Tuning a minibinder against an Omnitrophica oxidoreductase

The target is a 2-oxoacid:acceptor oxidoreductase family protein from an Omnitrophica bacterium, possibly a single domain of it.

Target sequence: MREEIICAGFGGQGVMLLGRVIAQAALKENRHVTWIPSYGAAMRGGCAFCTVVISDREIASPYVDKCDTLFVFNQPSWDKFKAKVRKGGLVLFNSSLIKAQQPPRQLRIRKLPFTETAFSLGEVRVANMAALGAFLKEKNILKYKTVLDVFSEITPRHKLHLLEVNKKALEKGYRGW

Starting binder: MKRHFRPDFEILNRSGIRSYAADLLVDDDGNAHISIRDLDNGNRVIFSEDVSDFPPGGDYEAFLRLFDRIFRRVFR

In silico complex, binder last:
Amino acid sequence: MREEIICAGFGGQGVMLLGRVIAQAALKENRHVTWIPSYGAAMRGGCAFCTVVISDREIASPYVDKCDTLFVFNQPSWDKFKAKVRKGGLVLFNSSLIKAQQPPRQLRIRKLPFTETAFSLGEVRVANMAALGAFLKEKNILKYKTVLDVFSEITPRHKLHLLEVNKKALEKGYRGW
Amino acid sequence: MKRHFRPDFEILNRSGIRSYAADLLVDDDGNAHISIRDLDNGNRVIFSEDVSDFPPGGDYEAFLRLFDRIFRRVFR
Repeated sequence: MREEIICAGFGGQGVMLLGRVIAQAALKENRHVTWIPSYGAAMRGGCAFCTVVISDREIASPYVDKCDTLFVFNQPSWDKFKAKVRKGGLVLFNSSLIKAQQPPRQLRIRKLPFTETAFSLGEVRVANMAALGAFLKEKNILKYKTVLDVFSEITPRHKLHLLEVNKKALEKGYRGW
Repeated sequence: MKRHFRPDFEILNRSGIRSYAADLLVDDDGNAHISIRDLDNGNRVIFSEDVSDFPPGGDYEAFLRLFDRIFRRVFR
């Protein structure tokens, strides 16, 4: 098994944290993983992305030419990365902030209002975890329970409300709208 | 003017999480240099090489292709 993932959006939309959670969940399931964030001088306008490669074998090539799964949170990222999705690939598409101008060509697009959902939970920064929930529903690459375990490990003990909001966002994404 | 491409990256496996930083510096004459530092070992440089095949106007995609080639040599 090998899964190549791109997470893309504005820097404040938690795309780096999303990729890190995916990577740590895959590690807990005894997979090989690379995580490569892409920000700095090449990423003007507050746009950011990361790539995650998950494999049952050691990863000799972390380069992602066309991904199996794209998480996309804003219009500029969709415009940039829509051609980087493999034929039949999955797109977790933030319909709150993106409009597709043309019908998808051989893509499995899940259009869900991740930002609006996060806002309804009182924490706009959990749109990334709603998208993760949708991913867990659509693919069995990672177990739902493993992601919950990662949330418990990364949440500071004095901020338990963040754990609860992340779990609610994940559940909303998993169950769909 | 000089350009920098500076991704951190992590390799995660049964031995744990290992963090690195790559830095590609490209000058106005097209001279390029890439280095990789081990962020979990005092930022020690573990790879450093002049690069002859990075295009002068190369973008981040060109950098990722170069990085993939270097990755295969360093972490094989």

This 76-residue binder pairs its first strand with the target's strand at Val33 and Trp35, and lays its helix over the target's Ser38 and the loop from Ala60 to Tyr63. All structures and binding effects here are inferred by computation; none is observed. Each round mutates the incumbent, the best design so far. Mutations always refer to the binder.

1. Phe71, on the binder's helix, rests against the target's Ala60 and Pro62. Would F71Y make the binder hold on more firmly? Result: No, about as firmly as before, by prediction. Tyrosine keeps both contacts, and its hydroxyl seems to add little.

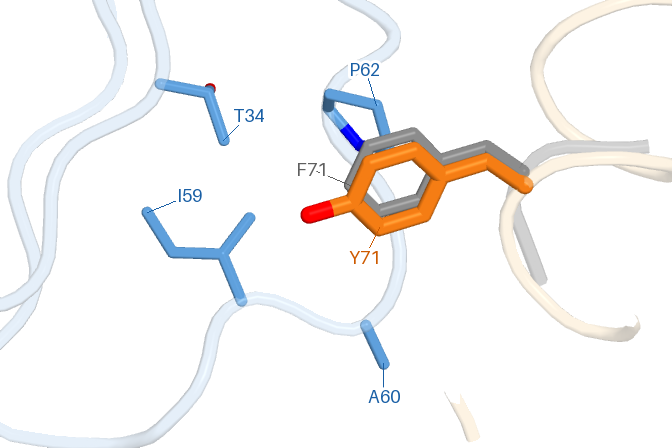
F71Y beside the target's Ala60 and Pro62, with the old side chain gray, the new one orange and target residues blue. Each close-up shows one of several predicted models, with close polar atoms joined by dashes; the description keeps to bonds found in a majority of the models.

2. The binder's loop residue Asn13 grazes the target's Leu27, Arg31 and His32, while its helix residue Glu61 hydrogen-bonds to target Tyr63 and forms a salt bridge with Lys84. Tighter or looser binding after N13Y and E61Q? Result: Far looser, as modelled, with no reliable pose. Added bulk or the lost charge could be responsible.

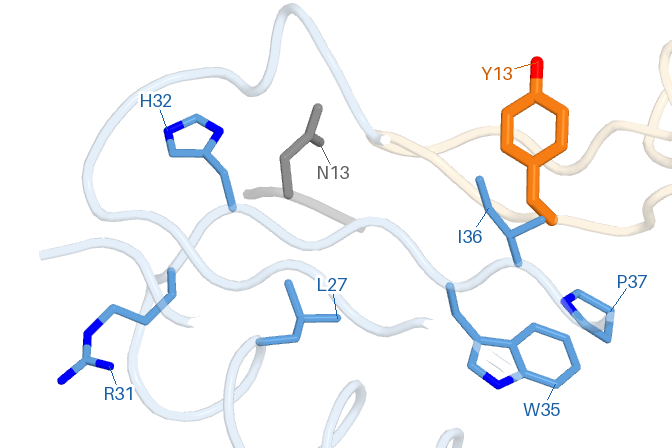
N13Y, laid onto the earlier design's pose, near target Leu27, Arg31 and His32.

3. The binder's strand residue Glu10 forms a salt bridge with target Arg20 and pairs with Trp35; its helix residue Leu64 leans on target Tyr63. Would E10Q with L64E change binding? Result: Yes, it is predicted to be much weaker, and no convincing complex forms. Neutralizing the bridge and charging a hydrophobic contact are both plausible costs.

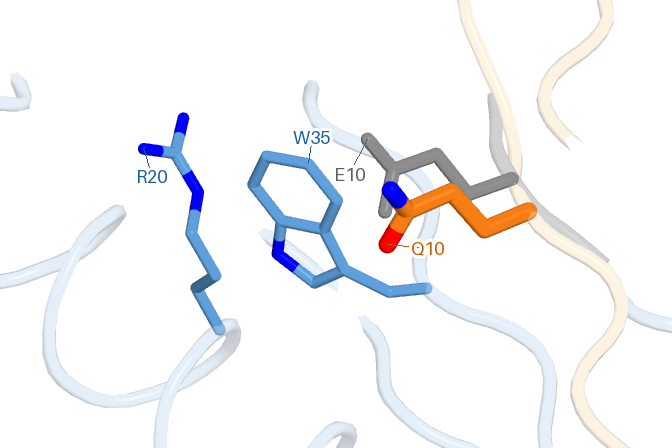
E10Q with target Arg20 and Trp35.

4. Binder Ile17, on the second strand, touches target Leu27, while binder Leu64 and Phe67 meet target Tyr63 and Ile36 respectively. Are I17L, L64Y and F67L together an upgrade? Result: No, a large predicted downgrade, without a dependable pose. Reshaping three hydrophobic contacts may spoil the fit, but none can be singled out.

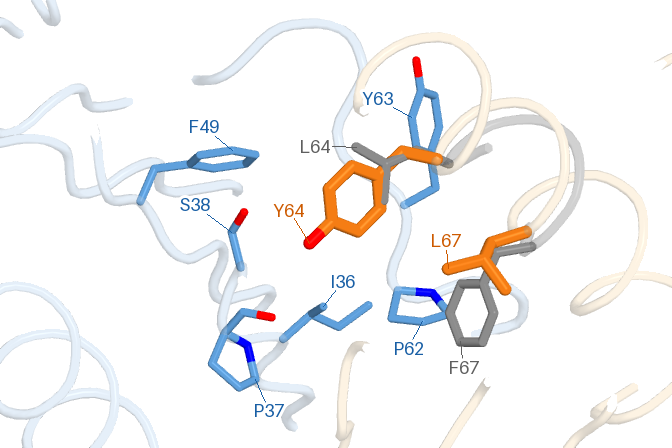
L64Y and F67L near target Ile36, Pro62 and Tyr63.

5. Leu12, on the binder's first strand, nestles among the target's Ala23, Gln24, Leu27 and Val33. Does binding get worse or better with L12F? Result: Better, by prediction, and this becomes the incumbent. Phenylalanine keeps the same neighbors and the backbone hydrogen bond to Val33, so its larger ring probably fills this mostly nonpolar site more completely.

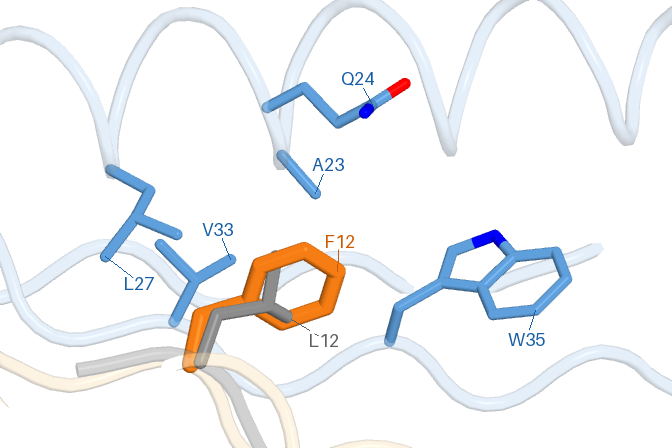
L12F among target Ala23, Gln24, Leu27, Val33 and Trp35.

6. The binder's strand residue Asp8 brushes target Ile36 and Pro37. Its helix residue Arg65 hydrogen-bonds to target Tyr63 and forms a salt bridge with target Asp65. Would D8L and R65V give a firmer hold? Result: No, the computed hold is about the same. Leu8 remains peripheral, Val65 only packs against Tyr63, and binder Phe67 leaves Ile36. The arginine's polar bonds appear dispensable in this combination.

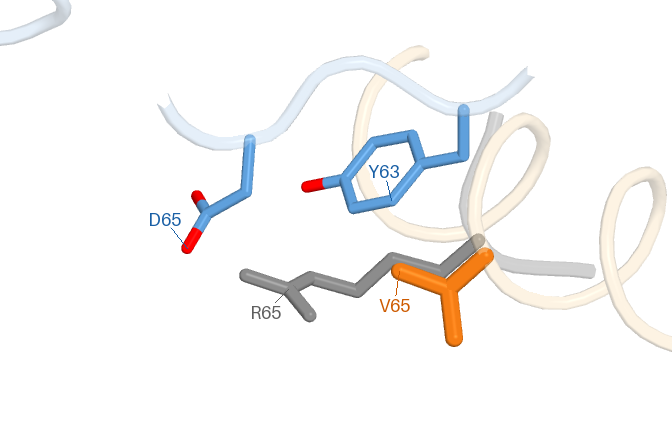
R65V with target Tyr63 and Asp65.

7. Binder Asp8 still only skims target Ile36 and Pro37. Tighter or looser after D8P? Result: Neither, really, in the model. Proline settles against target Pro37 and Tyr39, but binder Tyr60 loses its hydrogen bond to target Ser38, perhaps cancelling the gain.

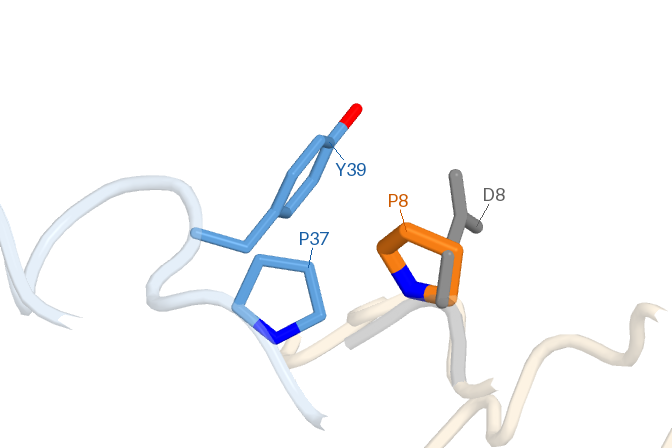
D8P with target Pro37 and Tyr39.

8. Pro7, on the binder's first strand, lightly touches target Ile36 and Pro37, and binder Phe71 lies on target Ala60 and Pro62. Would P7A with F71Y bind any differently? Result: Yes, far more strongly by prediction, making a new incumbent. Ala7 has no stable contact, Tyr71 keeps the old ones, and binder Tyr60 leaves target Phe49, so these contacts do not explain the gain. Since F71Y alone was neutral, removing proline may relax the strand, though P7A is untested alone.

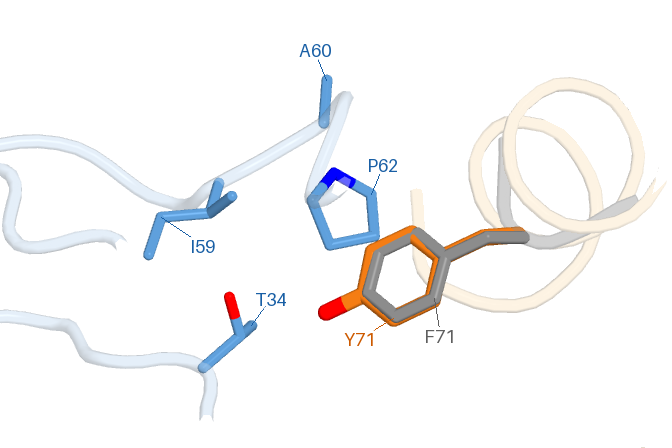
F71Y with target Thr34, Ile59, Ala60 and Pro62.

9. Binder Asp8 now hydrogen-bonds to target Tyr39. On the binder's helix, Glu61 engages target Tyr63 and Lys84, and Arg72 grazes target Ala60 and Ser61. Are D8W, E61K and R72E an upgrade? Result: No, a steep computed downgrade, with no trustworthy pose. Lysine could repel target Lys84, but the bulky tryptophan and the other charge reversal are also suspects.

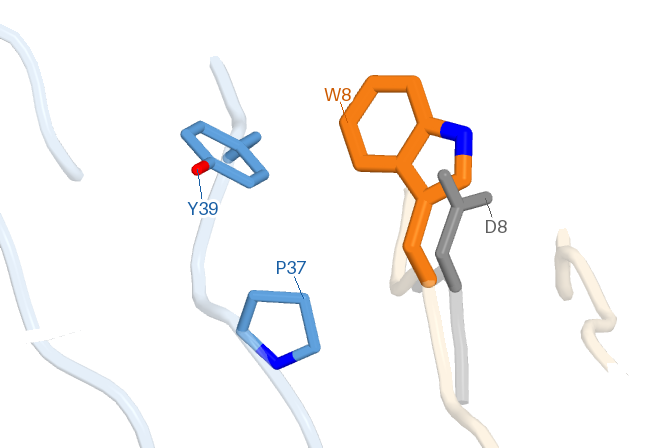
D8W with target Pro37 and Tyr39.

10. Binder Asp8 bonds to target Tyr39, and Ile34, on the binder's third strand, has no lasting target contact. Binder Glu61 reaches target Lys84 but lies near the like-charged Asp65. Worse or better with D8P, I34M and E61D? Result: Better, as predicted, and all three carry forward. Pro8 packs against Pro37 and Tyr39, Met34 stays off the interface, and binder Phe67 releases target Ile36. The shorter Asp61 keeps Tyr63 and Lys84 while avoiding Asp65, which may help, though the credit cannot be divided.

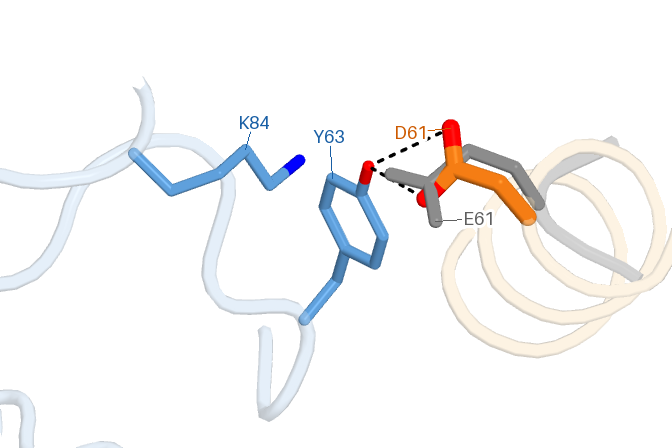
E61D with target Tyr63 and Lys84.

11. Binder Leu64 touches target Tyr63, and the binder's helix residue Asp68 hydrogen-bonds to target Ser61 and the Tyr63 backbone. Would L64F and D68W strengthen the hold? Result: No, the modelled hold is far weaker and the pose uncertain. Tryptophan cannot accept hydrogen bonds as aspartate does, and two larger side chains may crowd the target's loop.

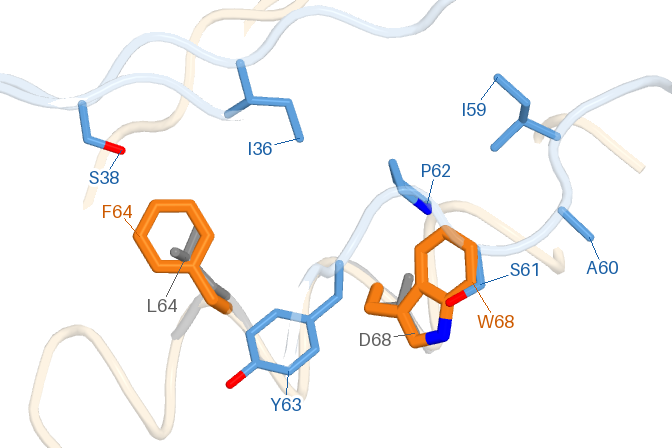
D68W and L64F, laid onto the earlier design's pose, near target Ser61, Pro62 and Tyr63.

12. Phe9, on the binder's first strand, sits against target Ile36. Tighter or looser after F9Y? Result: Looser, by prediction. The contact survives, so the cause is not evident; the hydroxyl may be unwelcome in nonpolar surroundings.

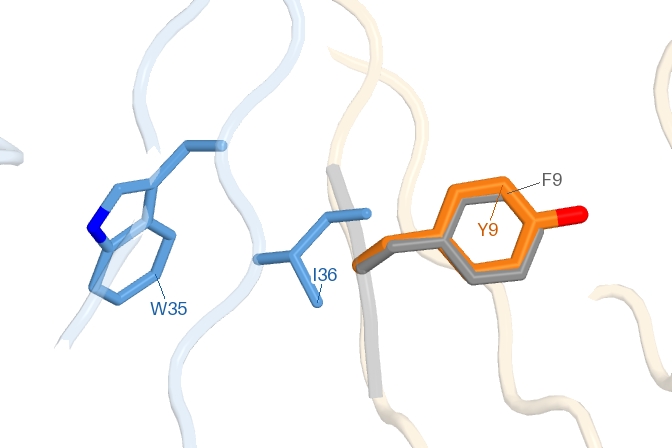
F9Y with target Trp35 and Ile36.

13. Binder Leu64 and Arg65 both meet target Tyr63, the arginine also pairs with target Asp65, and binder Arg72 skims target Ala60 and Ser61. Would L64F, R65L and R72A alter binding? Result: Yes, it is expected to weaken. Phe64 adds target Ile36, and binder Phe67 gains Ile36 and Pro62. However, Leu65 makes no polar bonds, and binder Tyr60 loses target Ser38 and Ala42. With the loss of Arg65 tolerated in round 6, a shifted helix is a plausible explanation.

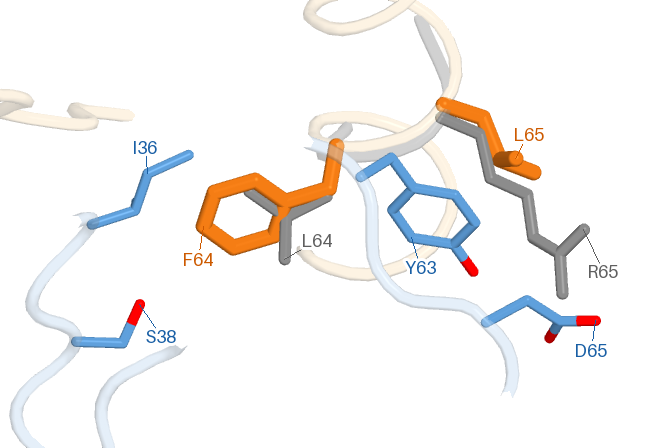
R65L and L64F with target Ile36, Ser38, Tyr63 and Asp65.

14. Binder Ala7 makes only glancing contact with target Ile36. Is A7V an upgrade? Result: No, a sideways move in the prediction. Valine merely brushes Ile36 and Pro37. Binder Phe67 gains target Pro62, perhaps offsetting the loss of binder Tyr60's packing on Ser38 and Asp61's bridge to Lys84.

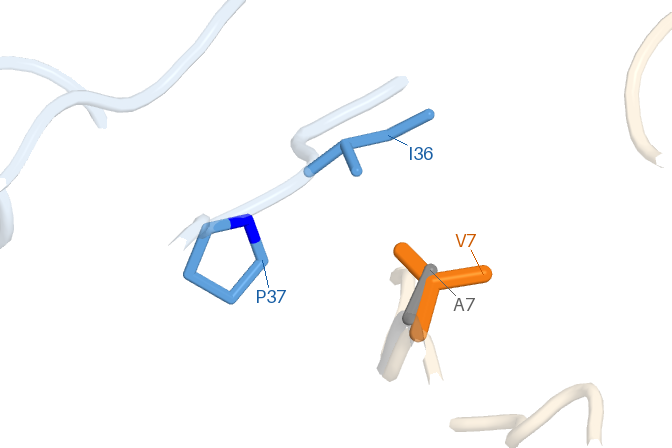
A7V with target Ile36 and Pro37.

15. Binder Asp61 engages target Tyr63 and Lys84, and binder Tyr71 covers target Ala60 and Pro62. Worse or better with the reversions D61E and Y71F? Result: Most likely neither, by computation. Those contacts persist, Glu61 again nears target Asp65, and binder Phe67 regains Ile36. This suggests that neither E61D nor F71Y is essential to the earlier gains.

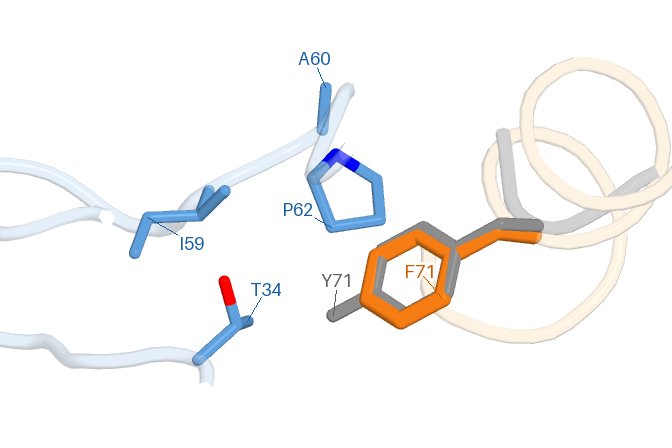
Y71F with target Thr34, Ile59, Ala60 and Pro62.

16. Ile11, on the binder's first strand, grazes target Val33 and Thr34, while binder Ile17 packs against target Leu27. Would I11K and I17L give a firmer hold? Result: No, a much weaker one is predicted. Lys11 gains a salt bridge with target Glu58, but Leu17 only brushes Arg20 and Leu27. Both mutations remove a strand-favoring isoleucine, which may matter more than the new bridge.

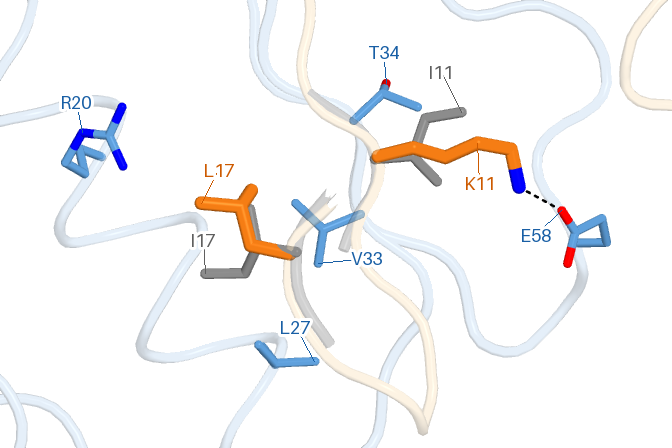
I11K and I17L with target Arg20, Leu27, Val33, Thr34 and Glu58.

The best design comes from round 10 and carries P7A, D8P, L12F, I34M, E61D and F71Y. It has a confidently modelled interface and is predicted to bind far better than the start.

Final binder: MKRHFRAPFEIFNRSGIRSYAADLLVDDDGNAHMSIRDLDNGNRVIFSEDVSDFPPGGDYDAFLRLFDRIYRRVFR

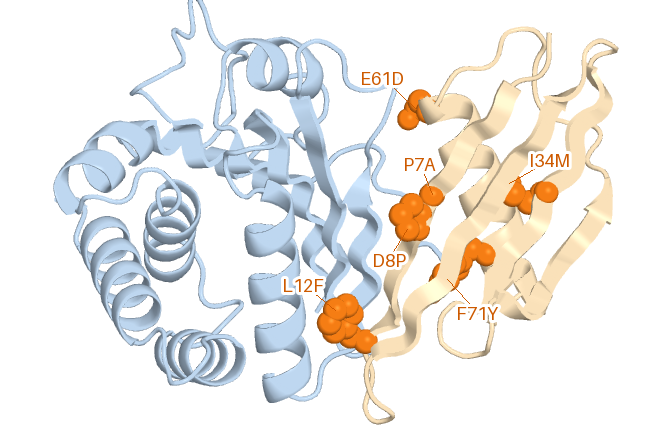
The final complex, with the target pale blue, the binder pale orange and side chains that differ from the start as orange spheres.

What does this target want? The predictions favor a binder strand paired with target Val33 and Trp35, carrying phenylalanine at position 12 beside target Leu27 and phenylalanine rather than tyrosine at 9 against target Ile36. The best design also keeps Glu10 facing target Arg20 and isoleucines at 11 and 17, with alanine at 7, where valine does about as well.

On the binder's helix, the predictions favor Tyr60 against target Ser38, either acid at 61 toward target Lys84, and Leu64 and Asp68 along the target's Ser61 to Tyr63 loop. Either phenylalanine or tyrosine suits position 71, and positions 8 and 65 tolerate some change.

Designs fare worse in the models when they lose the acid at 10, 61 or 68, put an aromatic or acidic residue at 64, or have leucine at 17. Those mutations always come with others, so they are warnings rather than individually established causes.